User: The target is the ABM domain of SchA from Streptomyces halstedii.

Target sequence: VRVVLMLDIRDGTQAEVLDAYERMSDRVAAVPGHISDQLCQSLENPTQWLITSEWESAPEFLAWANSEEHLEMVRPLEPYVRGTHSMRYSVL

Starting nanobody, numbered sequentially: QLQLVESGGGLVQAGGSLRLSCTASGSTDDMGWFRQGPGKEREFVAYIFIRSGITYYADSVKGRFTISRDNAKNTLYLQMNSLKSEDTAVYYCAAYQQTPLPKTVWGKGTRVTVSS

The predicted pose of the binder on its target:
């Protein structure tokens, strides 16, 4: 499974978002089924970022995504984002 | 304000069957069932992506449980067959909402007790 989380970040918060992402990425690396993640900034719109991640299975991702641990991991990002949108894909 | 109302829980003998229902007060993108057994953390049971109909199950329930949805009634179902004592838990309906921010909305739960 590949997941793309689109982020609309607040102006002037790039350093804070990077720091929160690095802490979240360190924690999620230990979650069963997690393979990789990457933080990206749009070349066309500097406040449009995304996190792309890959998971071994949808059940492992869905268990984490709906867990208390997930909420704790993503909470540090909340002050710095205006909105998010998650897209979930099967890897063919 | 999305609301989820579960029903269909109860006491059932091992090997028996039970059907849970969850009615949503509005539109959702995907829904699932989770459960919390005595002294345990809430765990994934089953999930459905509503638009595609794609489903996923925890290994512990594959072949015994079936998730389905009636879109006209905004109702999610969990058909539970060949019940085991290990299936004893409070079962929670969950719904995913993308807007205004992605969030899991939870029902209050329905209790299932499997006796031997």
């Amino acid at each position: 499974v590949r997941v793309v989380l689109m982020l609309d970040i607040r102006d002037g918060t790039q350093a804070e978002v990077l720091d929160a992402y690095e802490r979240m990425s360190d924690r999620v690396a230990a979650v069963p089924g997690h393979i990789s993640d990457q933080l990206c900034q749009s070349l066309e719109n500097p406040t449009q970022w995304l996190i792309t991640s890959e998971w071994e299975s949808a059940p492992e991702f869905l268990a984490w995504a709906n867990s208390e641990e997930h909420l704790e991991m993503v909470r540090p990002l909340e002050p710095y984002v205006r909105g998010t949108h998650s897209m979930r894909y099967s890897v063919l | 304000q999305l609301q989820l109302v579960e029903s269909g829980g109860g006491l059932v003998q091992a090997g028996g069957s039970l059907r849970l229902s969850c009615t949503a007060s509005g539109s959702t993108d995907d829904m699932g069932w989770f459960r919390q057994g005595p002294g345990k953390e809430r765990e994934f049971v089953a999930y459905i992506f509503i638009r595609s109909g794609i489903t996923y199950y925890a290994d512990s329930v594959k072949g015994r449980f079936t998730i389905s949805r009636d879109n006209a009634k905004n109702t999610l179902y969990l058909q539970m067959n060949s019940l085991k004592s290990e299936d004893t838990a409070v079962y929670y309906c969950a719904a995913y909402q993308q807007t205004p921010l992605p969030k899991t909305v939870w029902g209050k739960g329905t209790r299932v007790t499997v006796s031997s």

All structures and changes in binding here are computed, not measured.

The first design is D30E/Q98N/P102G. Binder D30 forms a salt bridge with target R88, Q98 touches target H85 and hydrogen-bonds to the S86 backbone, and P102 rests on target T84. Is my colleague right that this binds more poorly than the start?

Expert: No, predicted binding is comparable, so the start stays. E30 and N98 preserve the chemistry and contacts, probably explaining the tie, while G102 hydrogen-bonds to target T84 through its backbone.

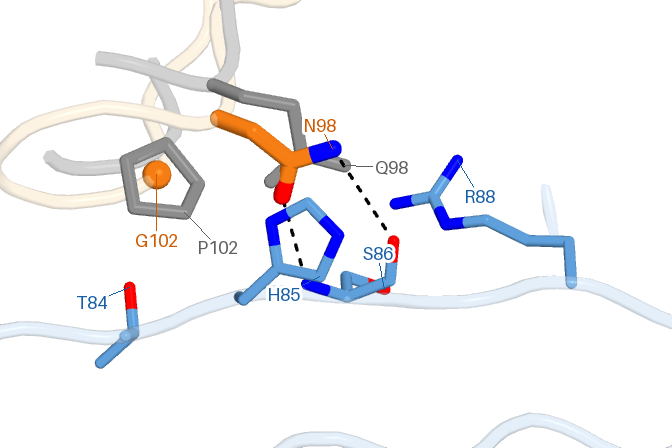
Q98N and P102G by target T84, H85, S86 and R88, with old side chains gray, new ones orange and target residues blue. These views use one predicted model apiece and draw its polar contacts as dashes; only those that persist from model to model count as bonds in the text.

User: Binder L101 grazes target T84, and T104 hydrogen-bonds to target N66. Does L101R/T104N leave binding increased, decreased or unchanged?

Expert: Essentially unchanged in the prediction, so neither swap is kept. R101 finds no steady partner, and N104 bonds to the backbone of target A65, perhaps offsetting the lost bond.

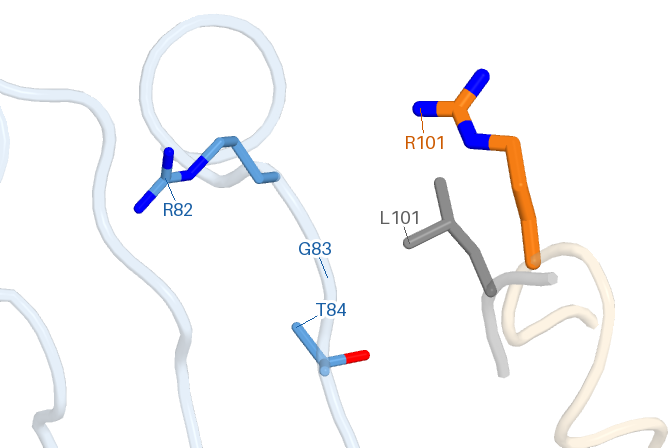
L101R near target R82, G83 and T84.

User: Binder Y47 lies against target L62, and Q98 against target H85 and S86. Is Y47I/Q98D a downgrade?

Expert: Yes, a large predicted downgrade, and it is dropped. I47 still meets L62 and D98 still bonds to S86, though binder Y56 loses L62. Removing the ring or adding a charge could be responsible.

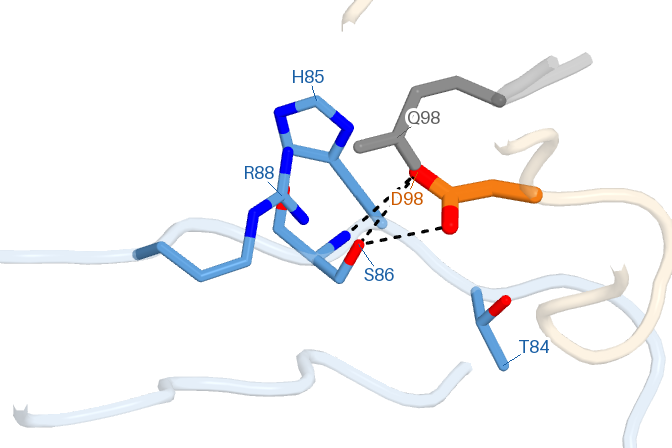
Q98D with target T84, H85, S86 and R88.

User: Is D30Q, at the salt bridge to target R88, deleterious?

Expert: No, it is predicted to be neutral, and D30 stays. Q30 touches and hydrogen-bonds to R88, suggesting that an uncharged polar partner suffices.

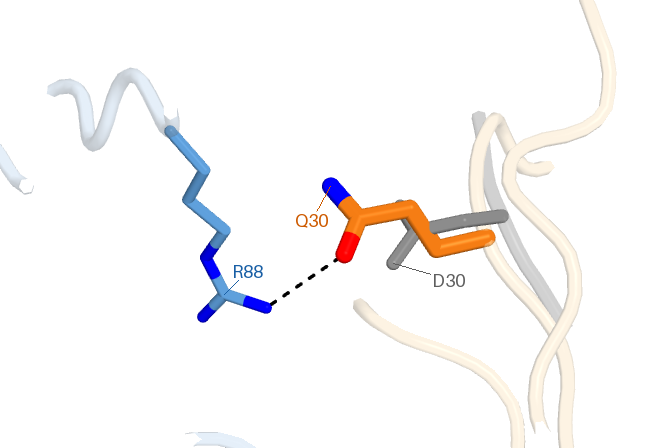
D30Q beside target R88.

User: Y47V/Q98T again changes the residues facing target L62, H85 and S86. My colleague expects poorer binding. Do you agree?

Expert: Yes, predicted binding is far weaker, so both swaps are discarded. V47 keeps L62, but T98 lacks the S86 hydrogen bond, its backbone bonding to target T84 instead. Both side chains may be too short.

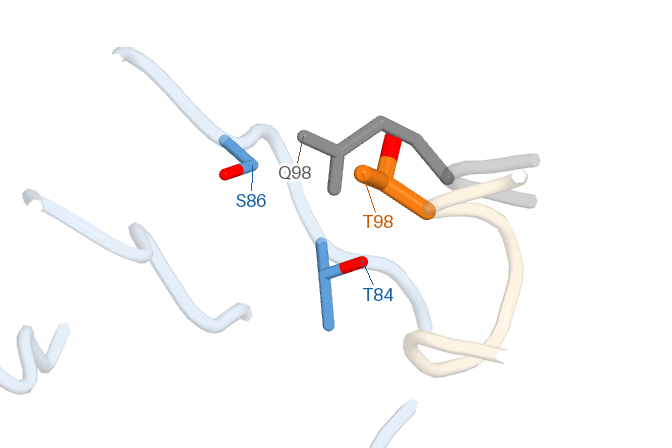
Q98T by target T84 and S86, with the old binder overlaid on the new pose.

User: How would you classify Q98Y alone, which replaces the amide bonded to target S86?

Expert: Predicted binding is decreased, so Q98 stays. Y98 hydrogen-bonds to target T84 and R88, which apparently cannot make up for losing the H85 contact and the S86 bond.

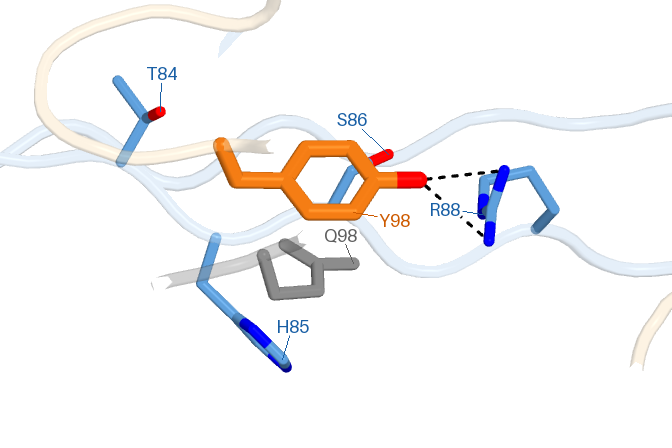
Q98Y among target T84, H85, S86 and R88.

User: Should Y47A, replacing the ring against target L62, be considered a downgrade?

Expert: Yes, a predicted downgrade, and Y47 stays. A47 hardly reaches L62, while binder F49 and Y96 lose target R88. The tyrosine may both cover the leucine and steady the wider interface.

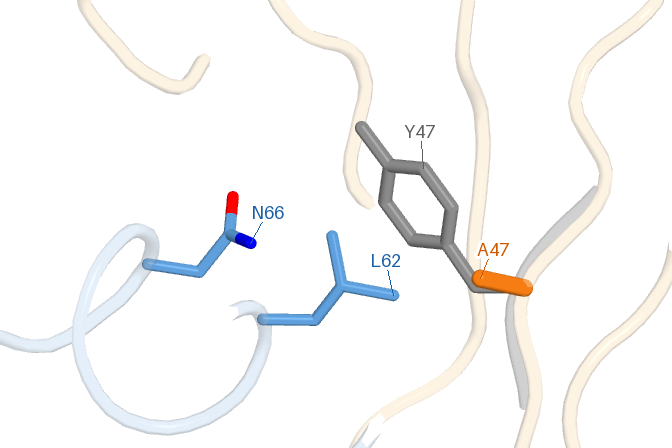
Y47A near target L62 and N66.

User: Binder P100 has no steady target contact, and P102 rests on target T84. Is P100L/P102G deleterious?

Expert: No, it is predicted to be advantageous and becomes the best design so far. L100 settles against target V81 and G83, G102 only skims T84, and the backbones of binder T99 and L101 bond to T84. New hydrophobic contact and a loop freed of two prolines could both contribute.

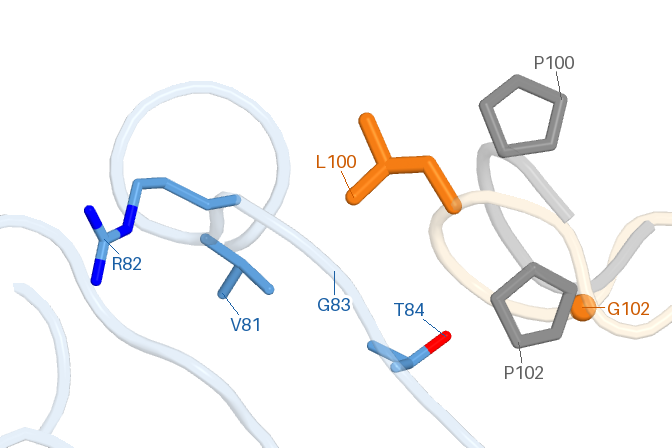
P100L/P102G along target V81 to T84, with the old binder overlaid on the new pose.

User: D29T/D30E/R51A goes onto that design. Of the old residues, only D30 steadily contacts the target, at R88. Is binding poorer, as my colleague thinks?

Expert: No, it is predicted to be stronger, and all three swaps carry forward. E30 keeps the salt bridge, while T29 and A51 have no steady partners. Binder L100 takes over the backbone bonding to target T84 from T99 and L101. These contacts don't clearly explain the gain.

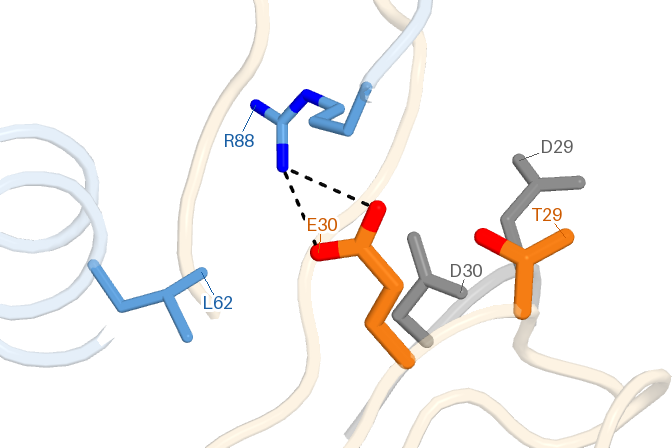
D30E and D29T with target L62 and R88.

User: Binder M31 makes no lasting target contact. Is binding increased, decreased or unchanged by M31E?

Expert: Slightly increased in the prediction, making this the best design so far. E31 has no steady partner either, so the effect may be indirect: binder T99 regains its bond to target T84, and L100 trades target E78 for G83.

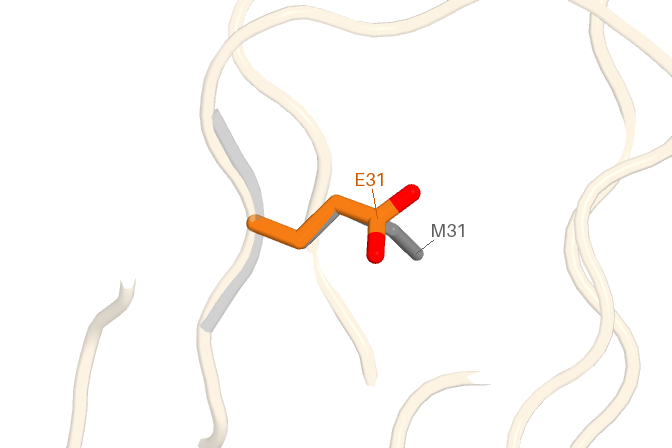
M31E, with no target residue close enough to draw.

User: Binder Q98 now touches target H85 and S86, still bonding to the latter's backbone. Is Q98L a downgrade?

Expert: Yes, a large one by prediction, so it is dropped. L98 holds no steady contact. Leucine is similar in size but its side chain cannot hydrogen-bond, suggesting that the amide matters.

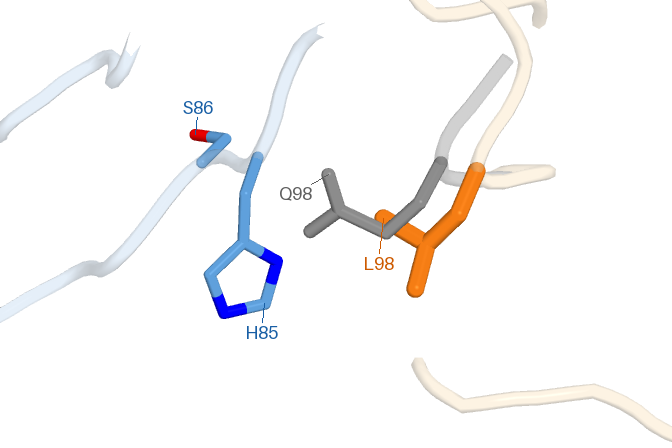
Q98L beside target H85 and S86.

User: Is Q98N/T104S deleterious? The old side chains hydrogen-bond to target S86 and N66, respectively.

Expert: No, it is computed to be neutral and is not adopted. N98 and S104 retain those bonds, which probably explains the tolerance, and N98 adds one to target H85.

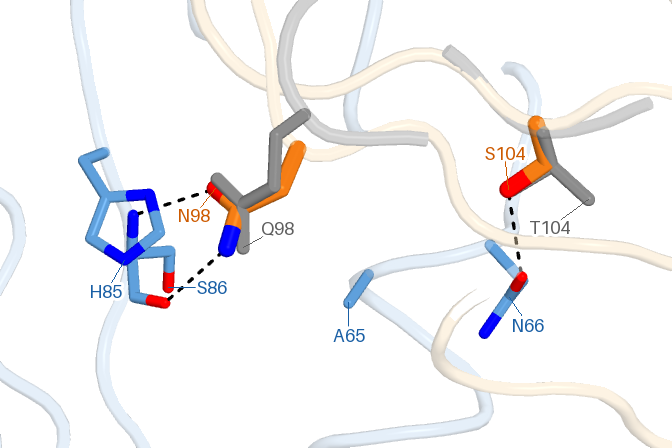
Q98N/T104S with target A65, N66, H85 and S86.

User: Binder E30 pairs with target R88, while L100 touches target V81 and G83 and bonds to T84. My colleague thinks the reversion E30D/L100P weakens binding. Is that true?

Expert: Yes, though the predicted loss is slight, and E30 and L100 stay. D30 keeps the salt bridge and P100 a backbone bond to T84. Losing leucine's packing may be the cost, though neither swap is isolated.

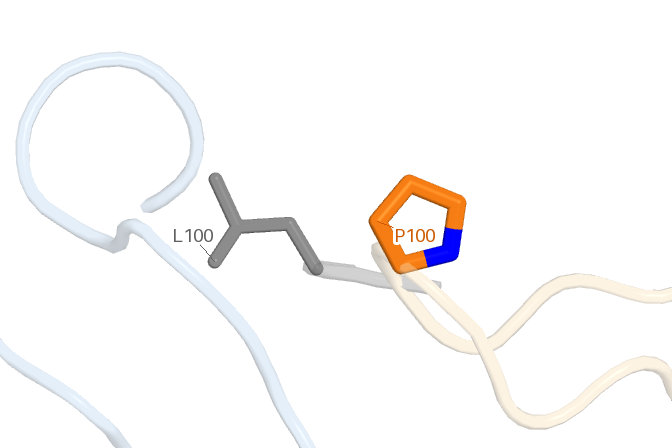
L100P, with the old binder overlaid on the new pose.

User: Beside binder L100 on target V81 and G83, L101 lies along target V74, R75 and E78, and T104 bonds to target N66. How would you classify L100M/L101Y/T104M?

Expert: Predicted binding is greatly decreased, so the design is set aside. M100 reaches target L77 and E78, and Y101 target H70 and L71, but M104 loses the N66 hydrogen bond, and binder F44 and F49 lose target L62. The added bulk may displace the nanobody, though no single swap can be blamed.

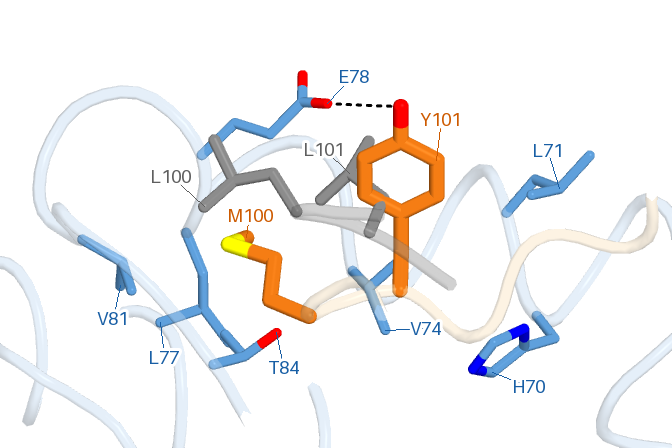
L100M and L101Y with target H70, L71, V74, L77, E78, V81 and T84.

User: Is L100S, replacing the leucine on target V81 and G83, a downgrade from the best design so far?

Expert: Yes, a predicted downgrade, so L100 stays. S100 keeps backbone bonding to target T84 but loses the packing, suggesting that this spot prefers a sizeable nonpolar side chain.

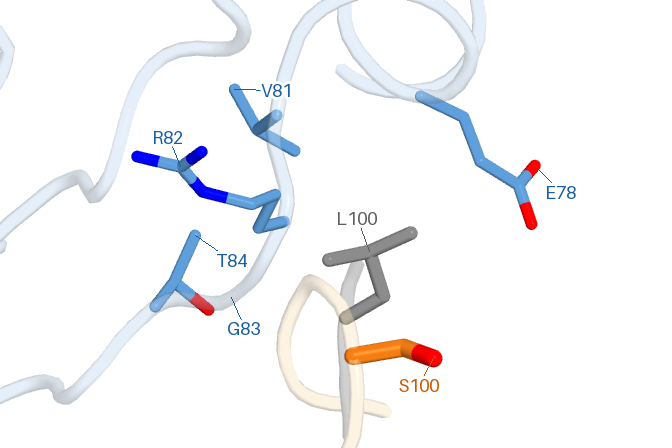
L100S near target E78 and V81 to T84.

User: Which design is best overall, and what does this target want?

Expert: The best carries D29T/D30E/M31E/R51A/P100L/P102G and is predicted to bind far better than the start: QLQLVESGGGLVQAGGSLRLSCTASGSTTEEGWFRQGPGKEREFVAYIFIASGITYYADSVKGRFTISRDNAKNTLYLQMNSLKSEDTAVYYCAAYQQTLLGKTVWGKGTRVTVSS

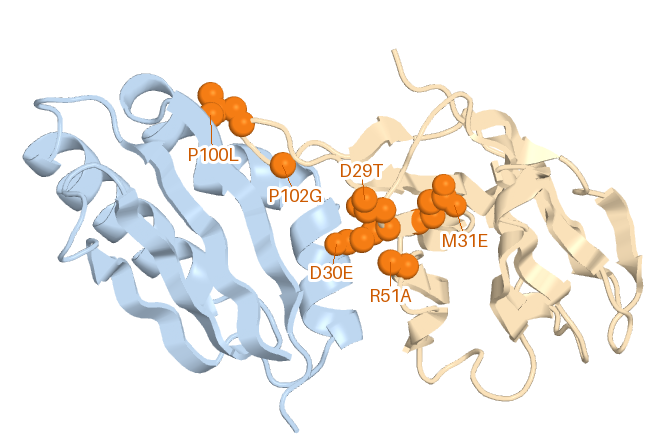
The final complex, with the target pale blue, the binder pale orange and changed side chains as orange spheres.

The predictions favor an amide at binder position 98, glutamine or apparently asparagine, bonding to the backbone of target S86. They also favor leucine at 100 against target V81 and G83, and tyrosine at 47 against target L62 and N66.

Binder position 30 accepts an acid or glutamine facing target R88, and 104 appears to suit a small hydrogen-bonding side chain near target N66. Binder L101 covers the target helix around V74. The binder's aromatic F34, F44, F49, Y56, Y96 and W106 add further contacts, though no swap tests them.

The predictions argue against leucine or tyrosine at 98, shrinking Y47, serine at 100, and the bulkier combination at 100, 101 and 104.